The target is a bacterial PIN domain-containing protein.

Target sequence: MAERVYVETSVIGAYFDERADIVSSAQRYWSRLWWDEIRSRYEVAISRVVVDELSHPDFPHSQEALDLVRALPEVPIEDAVRQIVQTYIQNRVMPANPVGDALHLALASHHKCDYLLTWNCKHIANPNKFRRIRMYNLLMGLYVPFLVTPNQLIGG

Starting minibinder: MSKLDEFYEYLRSGGSPRFSYFFRNNVGSDYGSSMSLEELMEELSELYDEYPEEFDEVFEEAFRQFLEQ

Structure prediction before any mutation:
């Protein structure tokens, strides 16, 4: 069985990000490499949260981004996911704003994804926050996904 | 009762002496039977906001002790 990867919105955003600064260019390179050449090794999922974020009027290249993910299965936002988000926010595991970050983590955890793929290194793919995320996931009886950036999931 | 609720009850009941000492010194009261779990969660969140490094150290120790019981 292929491992499951929940792909968070920032990865899709980086795929189409044409800004020239070093960070944007590197994230674009790694996102395109992962998406175009590595992704087929995994069972990839998104959620309605990802679709909604890509659909915002201010999201650059929104239609192209939506087209890129159109065929991917969406993991559902069940009542349990909302309860997990509430616990994350109440206990300072994730910030209340934007609530989307907490939703991505809760969805990947609840649906037992092996990886959560993201560029959000402030709140998700951040080793300084991982111990707290792991503790609360274990206390809630949840799976603990690997929280990784595309360049960390290139394969072996 | 969820494992999270059990852990907070463990903390509230004094199961981790180091955590209890940290809480008492910074909140100024014992949270014994009069504080609800909801009130405890709010107090712990405020302590984390104020002393994140020390909180994490004593909280992780308490978590480890809870798992070992």
């Amino acid at each position: 069985m292929a491992e499951r990867v929940y792909v968070e919105t920032s990865v899709i955003g980086a795929y189409f990000d044409e800004r020239a600064d070093i960070v944007s260019s590197a994230q674009r390179y790694w996102s395109r490499l992962w998406w175009d050449e590595i992704r087929s090794r995994y069972e990839v999922a998104i959620s309605r949260v990802v679709v909604d974020e890509l659909s915002h009027p201010d999201f650059p290249h929104s239609q192209e981004a939506l087209d890129l993910v159109r065929a991917l299965p969406e993991v559902p936002i069940e009542d349990a996911v909302r309860q997990i988000v509430q616990t994350y926010i109440q206990n300072r595991v994730m910030p209340a704003n934007p609530v989307g970050d907490a939703l991505h983590l809760a969805l990947a955890s609840h649906h037992k994804c092996d990886y959560l793929l993201t560029w959000n290194c402030k709140h998700i793919a951040n080793p300084n926050k991982f111990r707290r995320i792991r503790m609360y996931n274990l206390l809630m009886g949840l799976y603990v996904p690997f929280l990784v950036t595309p360049n960390q999931l290139i394969g072996g | 009762m969820s494992k999270l609720d059990e852990f907070y009850e463990y903390l509230r009941s004094g199961g981790s002496p180091r955590f209890s000492y940290f809480f008492r010194n910074n909140v100024g009261s014992d949270y014994g039977s009069s504080m609800s779990l909801e009130e405890l969660m709010e107090e712990l969140s405020e302590l984390y906001d104020e002393y994140p490094e020390e909180f994490d150290e004593v909280f992780e120790e308490a978590f480890r002790q809870f798992l070992e019981q």

All structures and binding outcomes here come from computed models of the complex, not from measurements.

## Trial 1: position 8

Q: What does swapping the binder's tyrosine 8 to leucine do?

A: It is predicted to be harmless but no gain, so the starting design remains the parent, the best design so far. Tyr8, in helix 1, hydrogen-bonds to target Asn91 and Tyr136, whereas leucine makes no lasting contact. Some packing elsewhere is also lost, but new contacts may compensate: binder Glu38 hydrogen-bonds to target Gln90, and binder Met41 meets target Asn91.

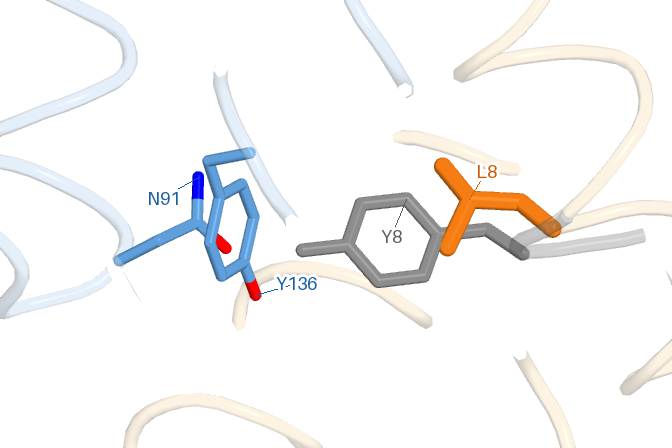
Tyrosine 8 to leucine, with the old side chain gray, the new one orange, and target Asn91 and Tyr136 blue. In every panel, a dashed line is a polar contact in that particular model; only those that persist from model to model count as bonds in the text.

## Trial 2: positions 8 and 45

Q: What about tyrosine 8 to serine together with serine 45 to asparagine?

A: The pair is predicted to be very harmful. In the parent, Ser45 of helix 3 hydrogen-bonds to the backbone of target Gln90 and rests against target Arg92, while Tyr8 makes its hydrogen bonds. The variant cannot be placed reliably on the target, and neither swap can be blamed alone.

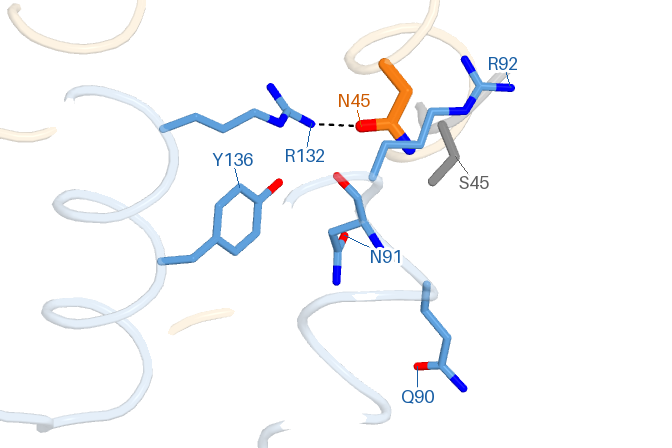
Serine 45 to asparagine, with target Gln90, Asn91, Arg92, Arg132 and Tyr136.

## Trial 3: position 56

Q: How does aspartate 56 to glutamate fare?

A: The calculation disfavors it. Binder Asp56, in helix 4, forms a salt bridge with target Arg132; with glutamate, the binding arrangement becomes uncertain. The charge is unchanged, so the extra length may be the problem.

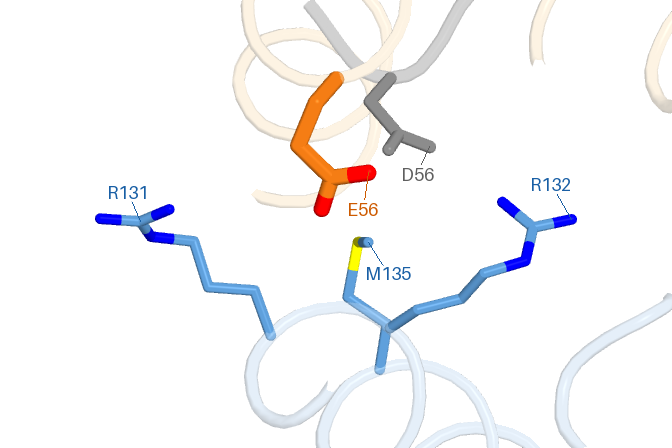
Aspartate 56 to glutamate, with target Arg131, Arg132 and Met135.

## Trial 4: position 37

Q: What follows from leucine 37 to serine?

A: The swap is predicted to destabilize the complex. Binder Leu37, in helix 3, has no regular target contact, yet the serine variant yields no trustworthy model. The leucine may support the binder's own fold.

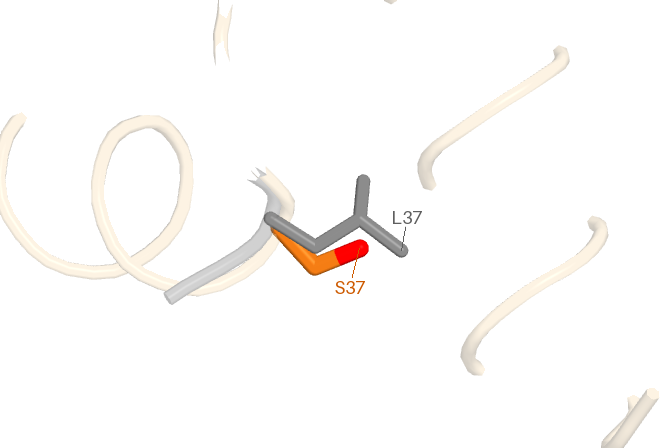
Leucine 37 to serine, with no target residue close enough to draw.

## Trial 5: positions 57 and 59

Q: What happens with glutamate 57 to aspartate plus phenylalanine 59 to leucine?

A: This variant is predicted to bind more tightly and becomes the parent. In binder helix 4, Asp57 gains a salt bridge to target Arg131 that Glu57 lacks. Phe59 lies against target Met135 and Tyr136, while the smaller Leu59 keeps only Met135. Binder Glu60 and Phe66 lose their packing with target Met135 and Leu139, respectively. The new charge pair may outweigh these losses, but neither swap is tested alone.

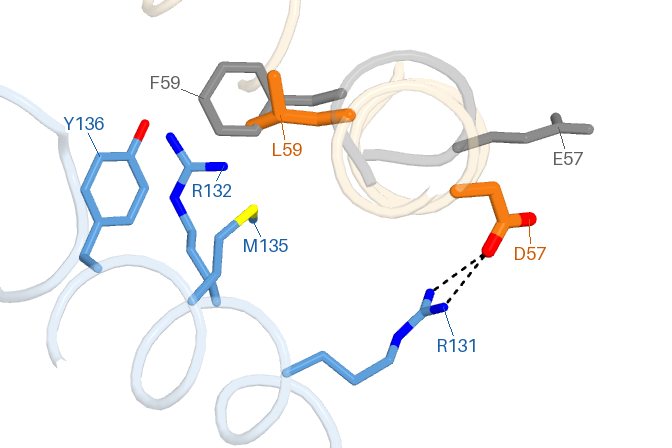
Glutamate 57 to aspartate and phenylalanine 59 to leucine, with target Arg131, Arg132, Met135 and Tyr136.

## Trial 6: position 27

Q: What is the effect of valine 27 to glycine?

A: Predicted binding is about the same, and the parent stays. Neither residue engages the target from this site in helix 2. Binder Met41 picks up a contact with target Asn91, without evident benefit.

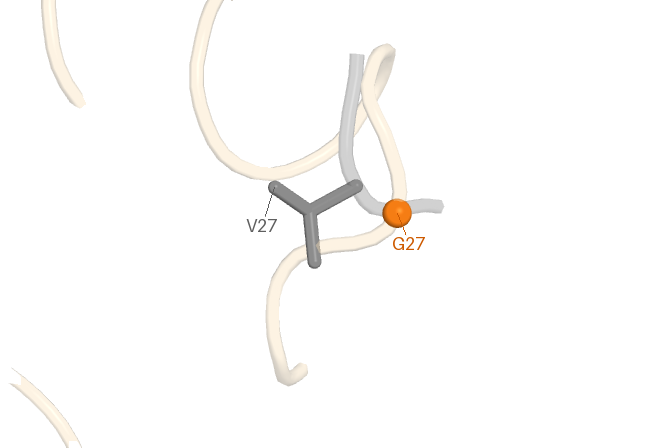
Valine 27 to glycine, with no target residue nearby.

## Trial 7: position 17

Q: And proline 17 to serine?

A: The calculation neither favors nor disfavors it, so the parent is kept. This helix 2 position has no persistent target contact before or after the swap.

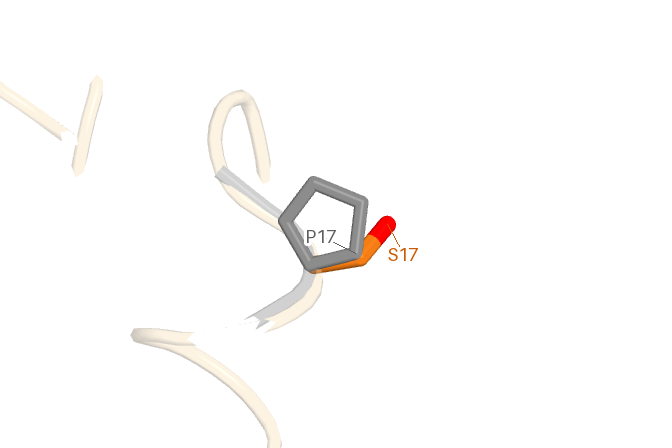
Proline 17 to serine, with no target residue in view.

## Trial 8: position 7

Q: How does phenylalanine 7 to methionine turn out?

A: It is predicted to impair binding severely. Binder Phe7, in helix 1, presses against target Leu139, and no dependable complex emerges with methionine. A flexible chain, though hydrophobic, may not fill the space as the flat ring does.

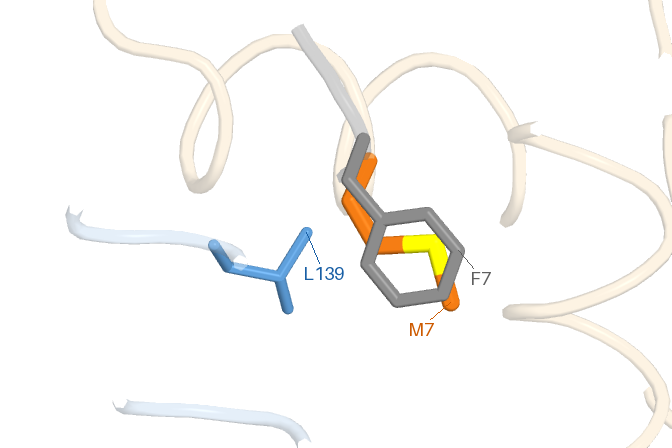
Phenylalanine 7 to methionine, with target Leu139.

## Trial 9: positions 8 and 48

Q: What comes of tyrosine 8 to histidine with tyrosine 48 to arginine?

A: The calculation strongly disfavors the pair. The parent's Tyr8 bonds to target Asn91 and Tyr136, and its Tyr48, in helix 3, lies against target Arg92 and Arg132. The variant has no reliable placement. An arginine beside those positive charges could be repelled, though the histidine may also contribute.

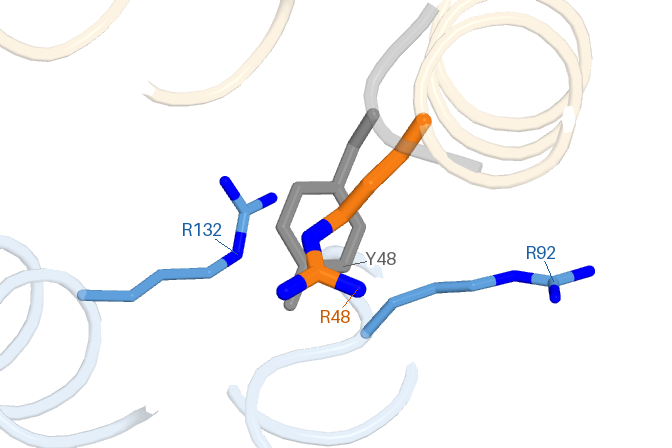
Tyrosine 48 to arginine, with target Arg92 and Arg132.

## Trial 10: position 64

Q: What does arginine 64 to glutamate do?

A: It is predicted to be helpful, and this variant becomes the parent. Neither side chain, in helix 4, holds a target contact, so contacts do not explain the gain. Added negative charge may suit the arginine-rich target patch from a distance.

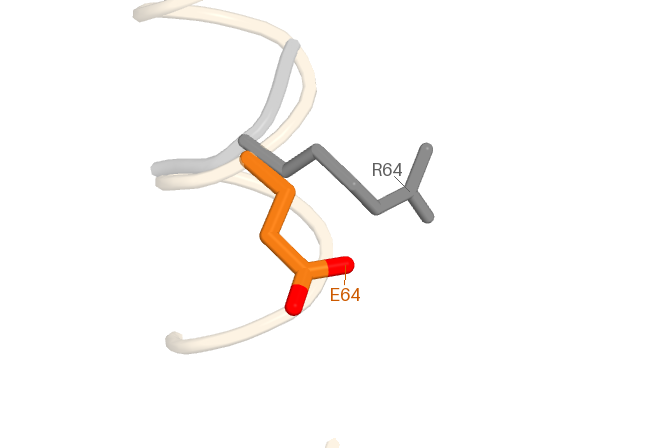
Arginine 64 to glutamate, with no target residue close by.

## Trial 11: position 30

Q: What about aspartate 30 to tyrosine?

A: The variant is predicted to bind more weakly. This binder loop position has no consistent target contact with either residue, leaving the loss unexplained.

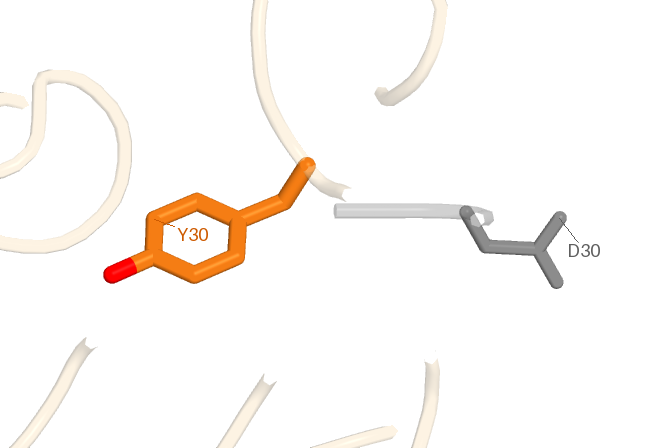
Aspartate 30 to tyrosine, with the parent laid onto the variant's pose and no target residue nearby.

## Trial 12: position 7

Q: How does phenylalanine 7 to tyrosine fare?

A: The swap is predicted to destabilize the complex greatly. Where the parent sets Phe7 against target Leu139, the variant gives no convincing arrangement. Tyrosine adds only a hydroxyl, so this result and the methionine one suggest a site that needs both the ring's shape and its nonpolar character.

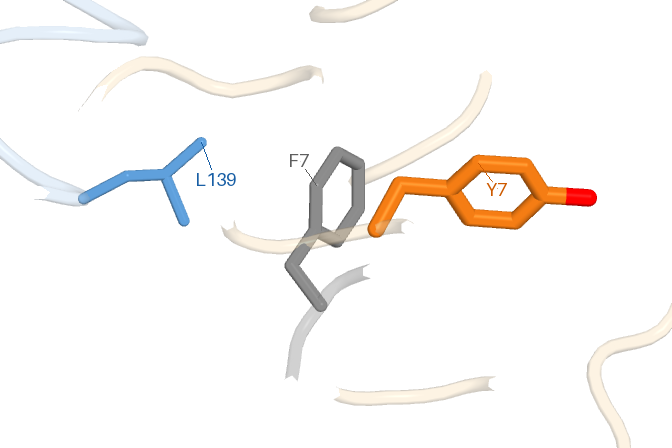
Phenylalanine 7 to tyrosine beside target Leu139, with the variant laid onto the parent's pose.

## Trial 13: position 56

Q: What happens with aspartate 56 to asparagine?

A: It is predicted to be harmful. The salt bridge to target Arg132 becomes a hydrogen bond from a neutral amide. Since glutamate is also disfavored, both charge and length appear to matter.

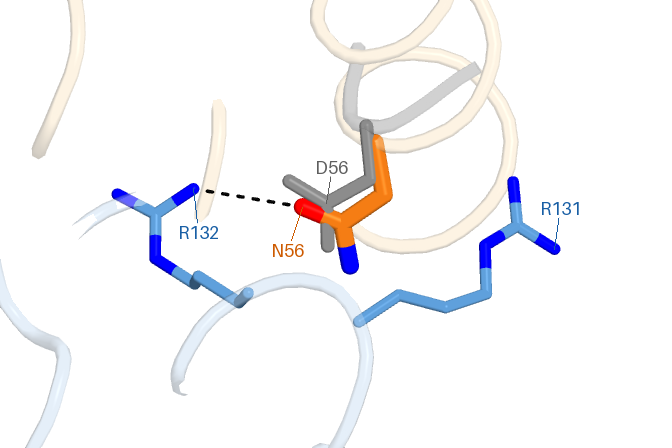
Aspartate 56 to asparagine, with target Arg131 and Arg132.

## Trial 14: position 8

Q: What is the effect of tyrosine 8 to phenylalanine?

A: Weaker binding is predicted. Without its hydroxyl, the ring loses the hydrogen bonds to target Asn91 and Tyr136 and only grazes them. Yet leucine loses those bonds harmlessly in an earlier parent, so they cannot be the whole explanation. Perhaps leucine allows compensating contacts that phenylalanine does not.

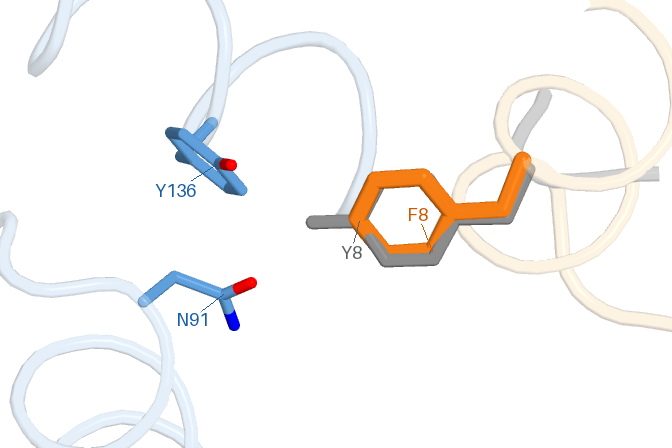
Tyrosine 8 to phenylalanine, with target Asn91 and Tyr136.

## Trial 15: position 55

Q: What follows from phenylalanine 55 to tyrosine?

A: The swap is disfavored by the calculation. Binder Phe55, in helix 4, just brushes target Arg132, whereas tyrosine settles against it. The closer contact does not explain the loss; the hydroxyl may be awkward to accommodate.

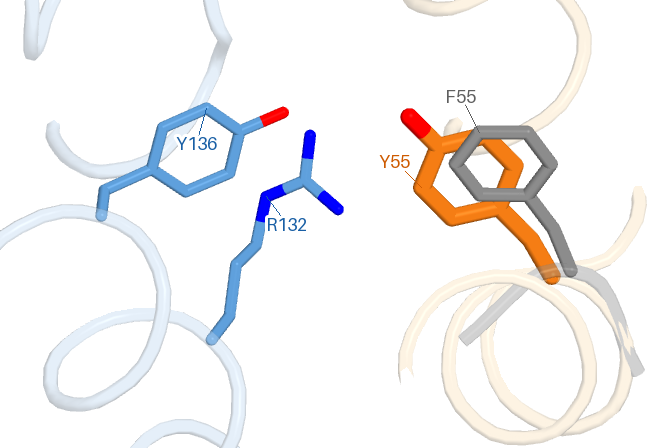
Phenylalanine 55 to tyrosine, with target Arg132 and Tyr136.

## Trial 16: position 45

Q: How does serine 45 to asparagine turn out?

A: It is predicted to improve binding greatly and is carried into the parent. Like serine, asparagine hydrogen-bonds to the backbone of target Gln90 and leans on target Arg92, and binder Met41 now meets target Asn91. That added contact brings no clear gain in trial 6, so the longer amide may itself fit better. The result also points to serine at position 8 as the likely problem in trial 2, although the parents differ.

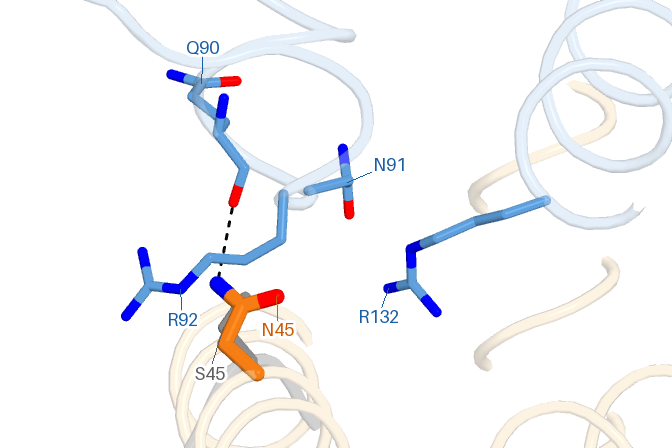
Serine 45 to asparagine, with target Gln90, Asn91, Arg92 and Arg132.

## Trial 17: position 45

Q: What does asparagine 45 to glutamate do?

A: The variant is predicted to bind far more weakly, so Asn45 stays. Glutamate loses the backbone hydrogen bond and only skims target Gln90 and Arg92, while binder Met41 parts from target Asn91. Unlike serine and asparagine, a charged glutamate side chain cannot donate a hydrogen bond, which a backbone carbonyl here may require.

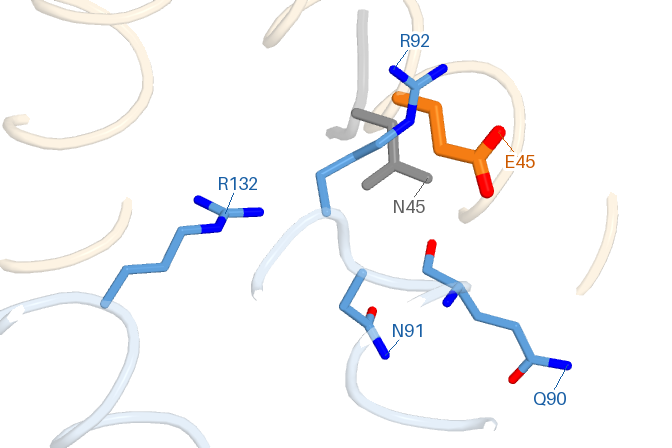
Asparagine 45 to glutamate, with target Gln90, Asn91, Arg92 and Arg132.

## The resulting design

The best design combines serine 45 to asparagine, glutamate 57 to aspartate, phenylalanine 59 to leucine and arginine 64 to glutamate. Its complex is modelled with confidence, and it is predicted to bind far more tightly than the start.

Final sequence: MSKLDEFYEYLRSGGSPRFSYFFRNNVGSDYGSSMSLEELMEELNELYDEYPEEFDDVLEEAFEQFLEQ

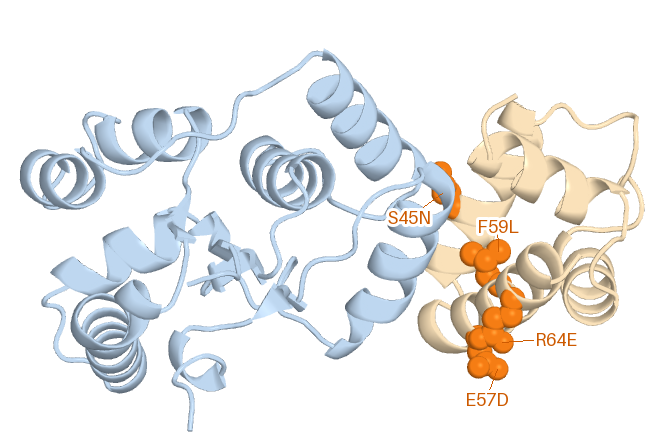
The whole final complex, with the target pale blue, the binder pale orange and the side chains that differ from the start as orange spheres.

## What this target wants

The predictions favor hydrophobic cover for target Met135, Tyr136, Leu138 and Leu139, supplied by binder Leu4, Phe7, Leu59, Phe63 and Phe66. Around target Arg92, Arg131 and Arg132, they favor acidic partners, namely binder Asp49, Asp56, Asp57 and Glu60, with Tyr48 lying against the arginines and Glu64 farther off. Near target Gln90 and Asn91, they favor binder Asn45 bonding to the backbone, Met41 packing alongside and tyrosine at position 8, where leucine is also tolerated.

The calculations argue against methionine or tyrosine at binder position 7, phenylalanine at 8, glutamate at 45, and a longer or neutral side chain at 56. Serine or histidine at 8 and arginine at 48 are suspect, though tested only in pairs. Positions with little or no target contact also need care, since the swaps tried at binder Asp30, Leu37 and Phe55 are all predicted to impair binding.